# Reshaping an antibody interface against DsrD

The antibody in this post covers a lysine-rich helix on DsrD, a small protein from Archaeoglobi, along with neighboring strands and the N-terminal tail. That surface offers positive charges, exposed backbone and an aromatic patch.

The target sequence: MADYTEEDKQKVLAQLSKKTWKIPELAKILKMDKKVVKKIVQDLINEGVAGYWSSGSTTYVATKEYIEELEKKRAEG

The starting antibody Fv: VH: QITLKESGPTLVKPTQTLTLTCTVSGFSVKDSYMNWIRQPPGKALEWLGVILKSGLTDYNAAFMSRLTITKDNSKNQVVLTMNNMDPVDTATYYCARDFDVGDTDAFDYWGQGTLVTVSS VL: DIQMTQSPSSLSASVGDRVTITCKASQDIFGHLAWYQQKPGKAPKLLIYDTSNRYTGVPDRFSGSGYGTDFTFTISSLQPEDIATYFCQQYLLTSLTFGQGTKLEIK

Computed backbone of the complex, before any changes:
Amino acid sequence: MADYTEEDKQKVLAQLSKKTWKIPELAKILKMDKKVVKKIVQDLINEGVAGYWSSGSTTYVATKEYIEELEKKRAEG
Amino acid sequence: QITLKESGPTLVKPTQTLTLTCTVSGFSVKDSYMNWIRQPPGKALEWLGVILKSGLTDYNAAFMSRLTITKDNSKNQVVLTMNNMDPVDTATYYCARDFDVGDTDAFDYWGQGTLVTVSS
Amino acid sequence: DIQMTQSPSSLSASVGDRVTITCKASQDIFGHLAWYQQKPGKAPKLLIYDTSNRYTGVPDRFSGSGYGTDFTFTISSLQPEDIATYFCQQYLLTSLTFGQGTKLEIK
Repeated sequence: MADYTEEDKQKVLAQLSKKTWKIPELAKILKMDKKVVKKIVQDLINEGVAGYWSSGSTTYVATKEYIEELEKKRAEG
Repeated sequence: QITLKESGPTLVKPTQTLTLTCTVSGFSVKDSYMNWIRQPPGKALEWLGVILKSGLTDYNAAFMSRLTITKDNSKNQVVLTMNNMDPVDTATYYCARDFDVGDTDAFDYWGQGTLVTVSS
Repeated sequence: DIQMTQSPSSLSASVGDRVTITCKASQDIFGHLAWYQQKPGKAPKLLIYDTSNRYTGVPDRFSGSGYGTDFTFTISSLQPEDIATYFCQQYLLTSLTFGQGTKLEIK
């Protein structure tokens, strides 16, 4: 597979810490190929840094830290 | 009209290298994600790999040590090379286009497939 | 890898019957699931993507539903031309795996 650079990985990680993203939208904002972004996100999930978050029928990605804060806010109301 | 057609040898001996060519008409491989997928007789389909619009590749981990996918944008062709063939690699081999909508990695156009038999 | 298990492995039904086929994923795939039809000696045809969206030109009798790990494919009124093997595919991120298929025959 086309390896991504550490710089690209850090760009993805930075965005995942700010909000939840759909993969195509994240790829568009970063001007990266969506399959490269998918690879980075998969590796971040395998590393335990990122995860999926669902709202209704829509699935997003974000850092685990950000997801935990979102789930805490939902539980508080 | 969109067509994909796999061509290459139909009989390969164990240890030999398989080379298959997918010739595409009706869309540009330059602007598409192109995949190779195989189906052993009577078994499930197995995704082998994809070549990206840029020419970068991603391979199924089970096959990555033996696979190379390349393309020639000017000929509108995608090429699969698979080393060290074994009888268990007997399958129908397909090229397929990624249905490039949103976050979907399904395949909307497939070639007719070519049966490759690996036998002494 | 994420395993996809289909049931039943084969099925016989009459024209006009409602047919239901299921796929179970070994983990949550967040709706990243497609359904295909494959007739003998032919390449697969995409029917459904993202769990429930019909691909262009697919008749309304074909539908999909599900979430999490459990997914259902339905033919509302079976037609003679629907004889085929049907299978699911998951595409959560970079791992792509297929179900083993359900062979559908008409009585």

All structures and binding effects here are computed, not measured. Antibody residues carry HC (heavy chain) or LC (light chain), unprefixed residues belong to DsrD, and numbering runs sequentially along each chain.

In the starting model, HC Asp98, Asp100, Asp103 and Asp105 in CDR-H3 form salt bridges with the target's Lys34, Lys35 and Lys38, while the light chain covers Tyr52 and Gln42. Each mutant is built on the best design so far, the current lead.

## 1. HC L56E

This change seems to help predicted binding. HC Leu56, in CDR-H2, has no consistent target contact, whereas glutamate grazes Asp3 and Val36. Such light contacts explain little, though another acid may suit this lysine-rich face. The mutant becomes the current lead.

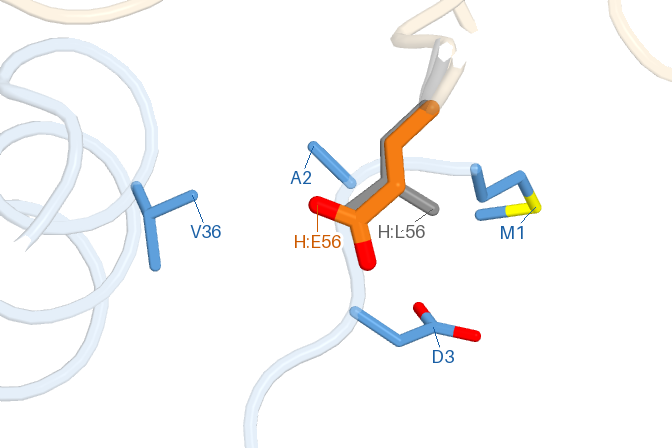
HC L56E, with the old side chain in gray, the new one in orange, and target Met1, Ala2, Asp3 and Val36 in blue. Throughout, dashed lines are the polar contacts of just the one model drawn; a bond that most other predictions lack is treated as absent in the text.

## 2. LC F30Y/T94N

Honestly, this mutant looks like a wash in the model. Tyrosine at LC 30 rests against Tyr52 and Thr59 just as phenylalanine does, so its hydroxyl appears to add little. At LC 94, in CDR-L3, asparagine trades threonine's contacts with Lys38 and Lys39 for one with Gln42. Neither change is kept.

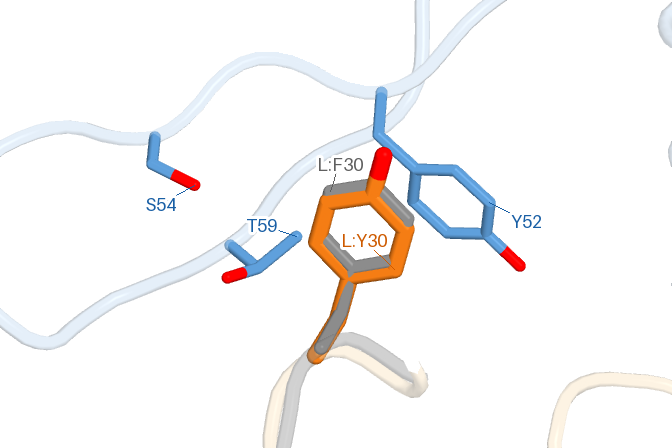
LC F30Y beside target Tyr52, Ser54 and Thr59.

## 3. HC E56L/D98E/D103P/T104V

If these changes are applied, predicted binding drops sharply, and the model cannot place the antibody reliably. The mutant undoes the first gain, lengthens the acid paired with Lys35, removes an acid paired with Lys38 and puts valine at noncontacting HC 104. Proline may also distort CDR-H3, but no single change can be blamed. The lead stays.

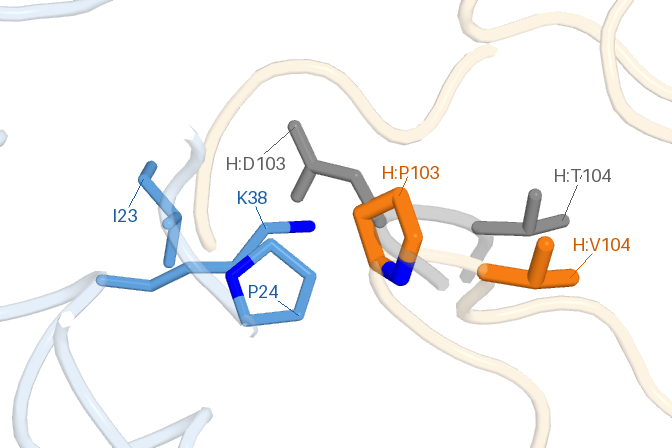
HC D103P/T104V near target Ile23, Pro24 and Lys38.

## 4. HC T104S

With T104S, the target is expected to be held about equally tightly. HC Thr104 makes no lasting contact, and serine only brushes Lys34. The missing methyl group seems unimportant, and the lead keeps threonine.

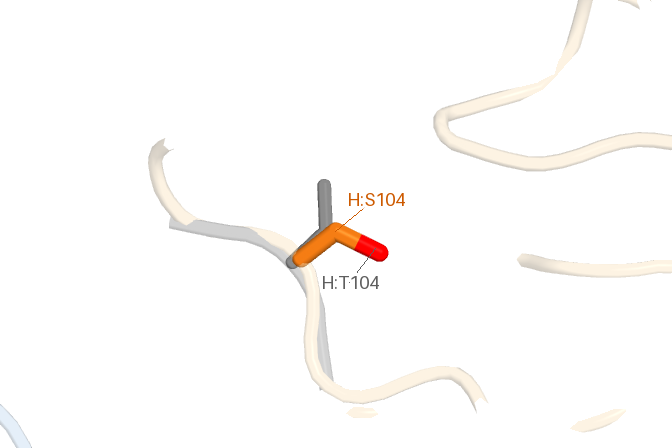
HC T104S, with no target residue close enough to draw.

## 5. HC Y33I/T57V/G102A/D105N

Versus the current lead, this mutant is predicted to be a far weaker binder, with no dependable bound structure. In the lead, HC Tyr33 hydrogen-bonds to Asp33, HC Thr57 pairs with the tail's backbone, the HC Gly102 backbone bonds to Lys34, and HC Asp105 bridges Lys35 and Lys38. Losing the tyrosine and a negative charge is plausibly costly, though the effects cannot be separated. All are dropped.

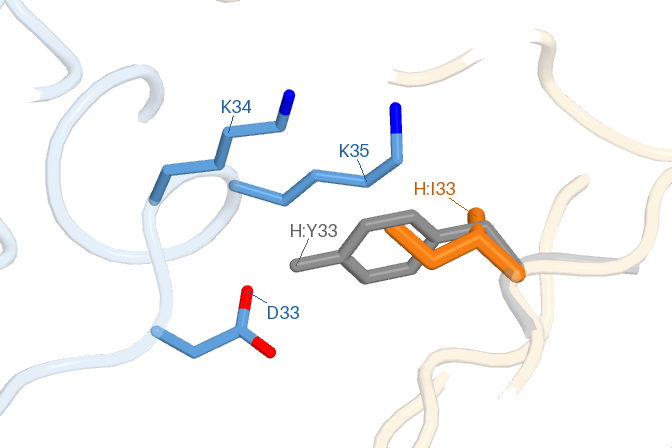
HC Y33I laid onto the earlier design's pose, with target Asp33, Lys34 and Lys35.

## 6. HC T57D/D58V/D100W and LC L93V

Against the current lead, these changes are predicted to leave a much poorer binder. HC 57 loses its backbone bonds to the tail and, like the new HC Val58, merely skims Asp3. Tryptophan at HC 100 cannot replace the salt bridge to Lys34. LC Leu93 nestles among Lys38, Val41, Gln42 and Tyr52, but the shorter valine reaches only Gln42.

The damage spreads: HC Gly102 loses its bond to Lys34, and HC Asp103 its bridge to Lys38. New light-chain contacts apparently cannot compensate, so the lead stands.

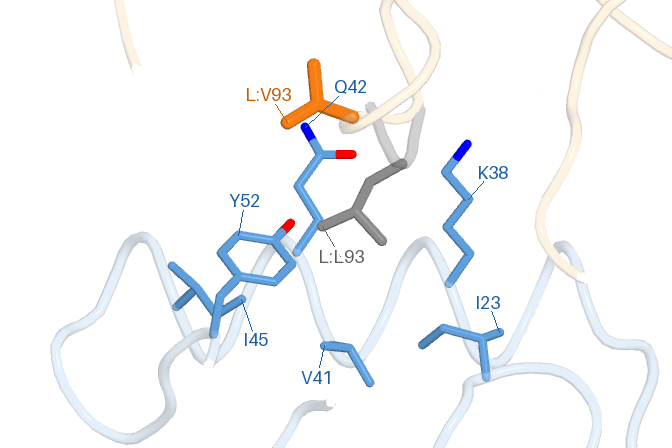
LC L93V among target Ile23, Lys38, Val41, Gln42, Ile45 and Tyr52.

## 7. HC T57A and LC H32R

This pair seems to help binding in the model. HC Ala57 keeps the backbone hydrogen bond to Ala2, which needs no side-chain hydroxyl, although the bond to Met1 goes. Next door, HC Glu56 now settles against Ala2. LC Arg32 just reaches Thr59, where histidine has no stable contact. Either change could be responsible, and both enter the lead.

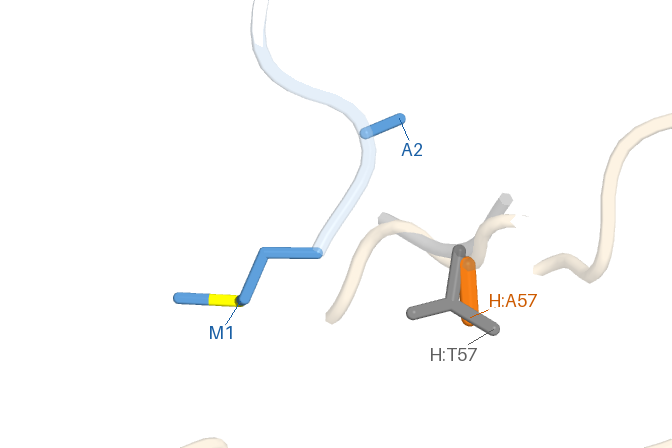
HC T57A beside target Met1 and Ala2.

## 8. HC D103T and LC L93F

Honestly, this one looks like a step backward in predicted binding. Threonine at HC 103 still touches Pro24 but loses aspartate's salt bridge and backbone bond to Lys38. Phenylalanine at LC 93 retains only Gln42, giving up Ile23, Lys38, Val41 and Tyr52, so the ring may fit leucine's niche poorly. CDR-L3 gains backbone bonds to Lys38 and Gln42, but the mutant is set aside.

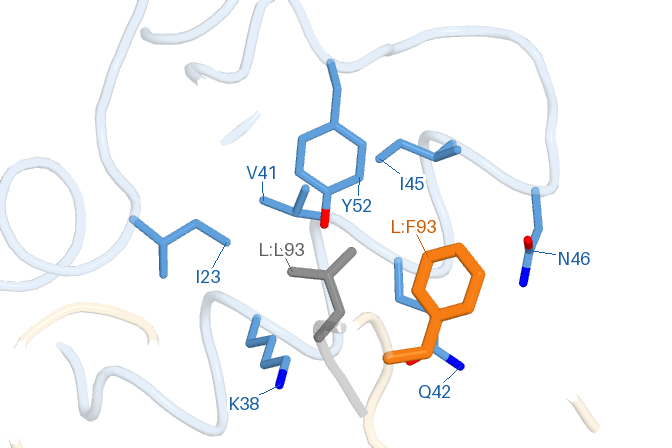
LC L93F with target residues including Ile23, Lys38, Val41, Gln42 and Tyr52.

## 9. HC F99Y/D103E/D105E and LC S95T

If this set is applied, predicted binding goes up. HC Glu105 preserves the bridges to Lys35 and Lys38 and lays its longer side chain against Lys38. HC Glu103 stays on Pro24 but releases Lys38, which now hydrogen-bonds to the backbones of LC Tyr91 and LC Leu92. HC Tyr33 gains contact with Lys34, while LC Leu93 loses much of its packing.

HC 99 and LC 95 have no persistent target contact before or after. A better arrangement around Lys38 is a plausible explanation, though no change is isolated. All four carry forward.

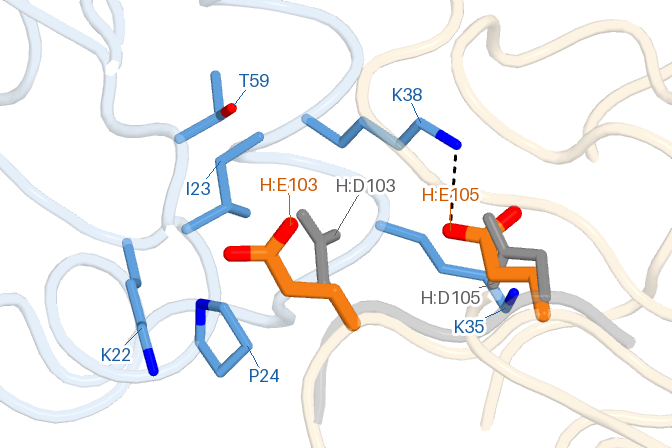
HC D103E/D105E with target Lys22, Ile23, Pro24, Lys35, Lys38 and Thr59.

## 10. HC E103W and LC T94N

Should this pair be adopted, the target is expected to be held more weakly. Glutamate at HC 103 touches just Pro24, whereas tryptophan also spreads over Lys22, Ile23, Tyr52 and Thr59. LC Asn94 keeps the hydrogen bonds to Gln42 but no longer packs against it or Lys38. The lost charge, the lost packing or both may outweigh the wider footprint. Neither change is kept.

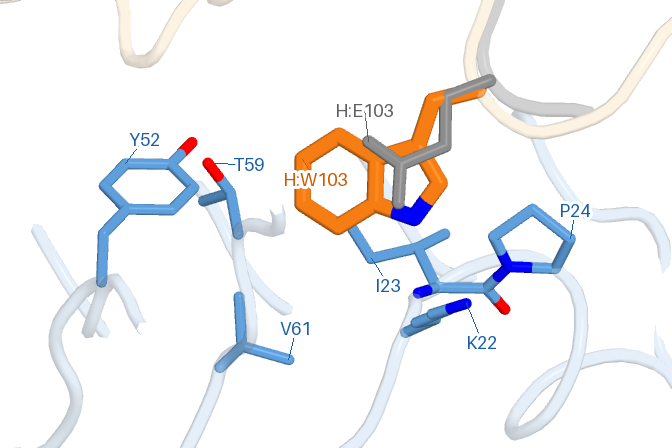
HC E103W with target Lys22, Ile23, Pro24, Tyr52, Thr59 and Val61.

## 11. HC E103F

Versus the current lead, E103F is predicted to be much the weaker binder. The ring keeps Pro24 and adds Ile23, but HC Asp58 loses its packing against Ala2, as does LC Thr94 against Lys38 and Lys39. Glutamate's charge may be useful near the target's lysines even without a salt bridge. The contacts do not clearly explain why this mutant fares worse than the tryptophan pair. Glutamate stays.

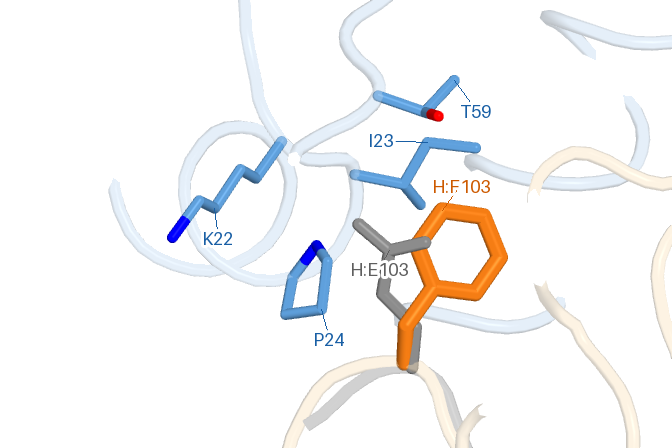
HC E103F near target Lys22, Ile23, Pro24 and Thr59.

## 12. HC Y33R and LC L92Q

Against the current lead, this pair is predicted to make a far poorer binder, and no convincing complex emerges. HC Tyr33 lies across Asp33, Lys34 and Lys35, so arginine would bring positive charge close to two lysines. Glutamine at LC 92 puts a polar group where leucine leans on Tyr52. Either could hurt, and both are discarded.

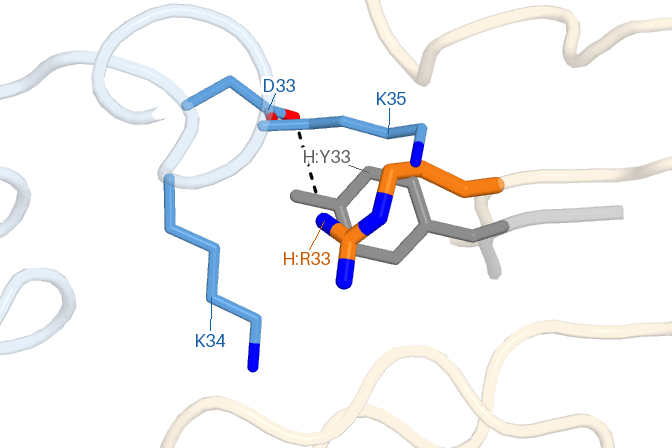
HC Y33R beside target Asp33, Lys34 and Lys35.

## 13. HC D98K/G102R

These changes seem to hurt predicted binding badly, leaving the antibody's placement uncertain. Lysine reverses the charge that HC Asp98 offers Lys35. Arginine adds bulk and positive charge where the HC Gly102 backbone meets Lys34. Repulsion is a likely cause, perhaps alongside loop strain. The lead is unchanged.

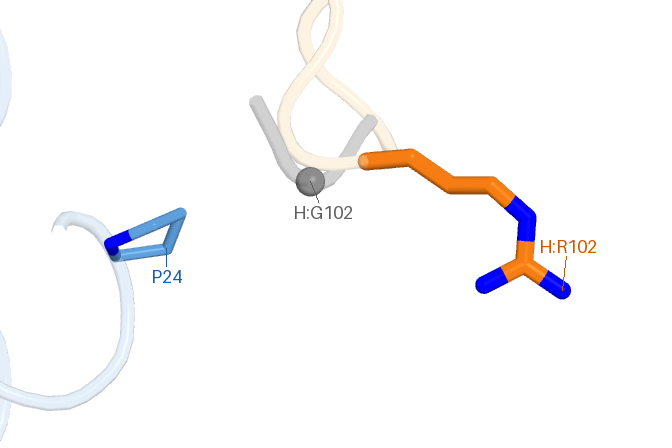
HC G102R laid onto the earlier design's pose, near target Pro24.

## 14. HC D58Y

Honestly, the prediction makes this look like an even trade. HC Asp58 hydrogen-bonds to the Ala2 backbone and forms a salt bridge with Lys39. Tyrosine instead lies against Lys35, Val36 and Lys39, and neighboring HC Ala57 loses its bond to Ala2. New packing seems to offset the lost polar contacts. The lead retains aspartate.

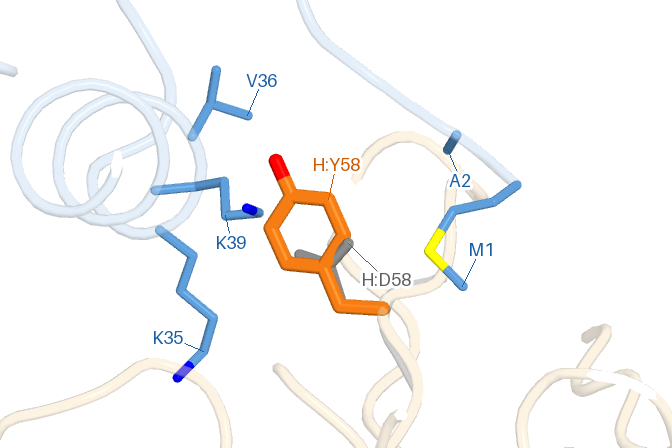
HC D58Y with target Met1, Ala2, Lys35, Val36 and Lys39.

## 15. HC A57K/E103D/E105D and LC G31N

If these changes are made, computed binding goes down. HC Lys57 loses the backbone bond to Ala2. The shortened acids keep the Pro24 contact and the salt bridges, but Lys38 loses its packing with HC 105 and its bond to LC Leu92. LC Asn31 grazes Ser57, and LC Tyr67 gains a hydrogen bond to Ser54. Looser contacts at the tail or Lys38 could explain the decline. The lead holds.

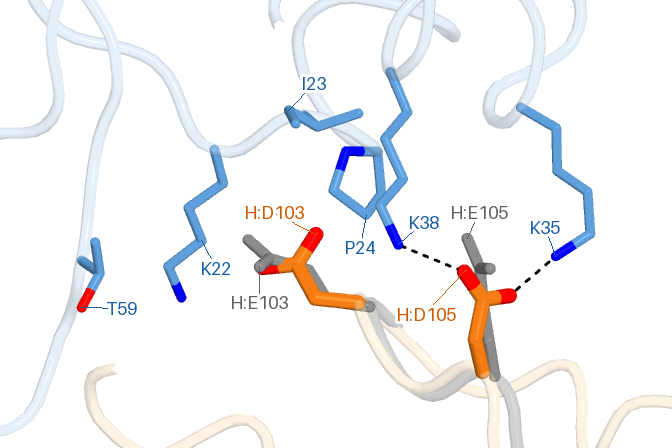
HC E103D/E105D with target Lys22, Ile23, Pro24, Lys35, Lys38 and Thr59.

## 16. LC G31T

Should G31T be adopted, the modelled grip stays about the same. Threonine lightly touches Ser57, where glycine has no regular partner, and LC Tyr67 again bonds to Ser54. These additions at the rim seem to bring no net benefit, so glycine remains.

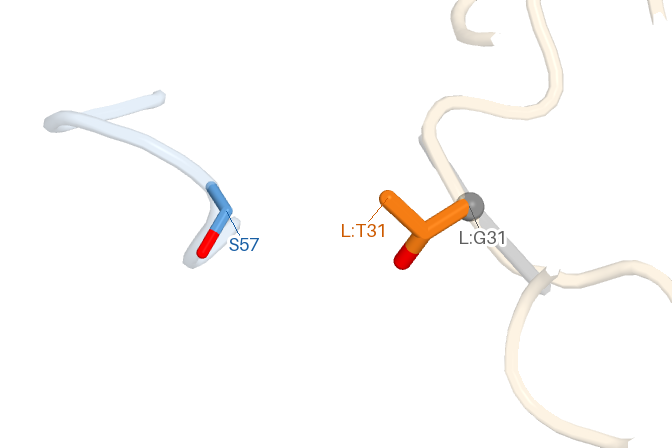
LC G31T beside target Ser57.

## 17. HC L52I

Versus the current lead, L52I is predicted to bind about equally well. Both isomers sit against Asp33 and Lys35, suggesting that the position of the branch matters little here. Leucine stays.

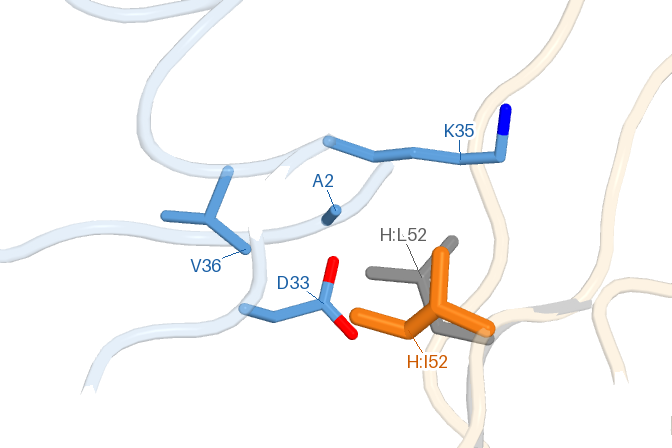
HC L52I with target Ala2, Asp33, Lys35 and Val36.

## The resulting design

The best design overall is mutant 9, carrying HC L56E/T57A/F99Y/D103E/D105E and LC H32R/S95T. It is predicted to bind far better than the starting antibody, with a confidently modelled interface.

Its sequence: VH: QITLKESGPTLVKPTQTLTLTCTVSGFSVKDSYMNWIRQPPGKALEWLGVILKSGEADYNAAFMSRLTITKDNSKNQVVLTMNNMDPVDTATYYCARDYDVGETEAFDYWGQGTLVTVSS VL: DIQMTQSPSSLSASVGDRVTITCKASQDIFGRLAWYQQKPGKAPKLLIYDTSNRYTGVPDRFSGSGYGTDFTFTISSLQPEDIATYFCQQYLLTTLTFGQGTKLEIK

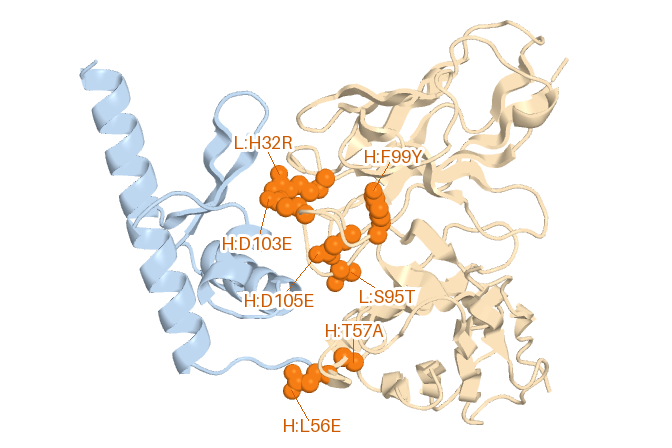
The final complex, with DsrD in pale blue, the antibody in pale orange and side chains that differ from the start as orange spheres.

## What DsrD wants from a binder

The predictions favor acids facing the helix's lysines: HC Asp98 for Lys35, HC Asp100 for Lys34, and HC Glu105 for Lys35 and Lys38. Glutamate is also favored at HC 56 and HC 103, even without salt bridges.

Around those charges, the favored design uses an aromatic HC Tyr33 and an aliphatic HC 52 against Asp33 and Lys35, hydrophobic LC Phe30 and LC Leu92 against Tyr52, and a small polar LC Thr94 against Gln42. Backbone hydrogen bonds complete the interface, linking HC Ala57 to Ala2, HC Gly102 to Lys34, and CDR-L3 to Lys38. HC 52, HC 58, HC 104 and LC 31 tolerate the single changes tried.

The predictions argue against positive charges beside Lys34 and Lys35, removing the CDR-H3 acids, and replacing HC Tyr33 or LC Leu93, although that evidence comes mostly from combined changes. They also disfavor aromatic rings at HC 103, where touching more of the target comes with weaker predicted binding.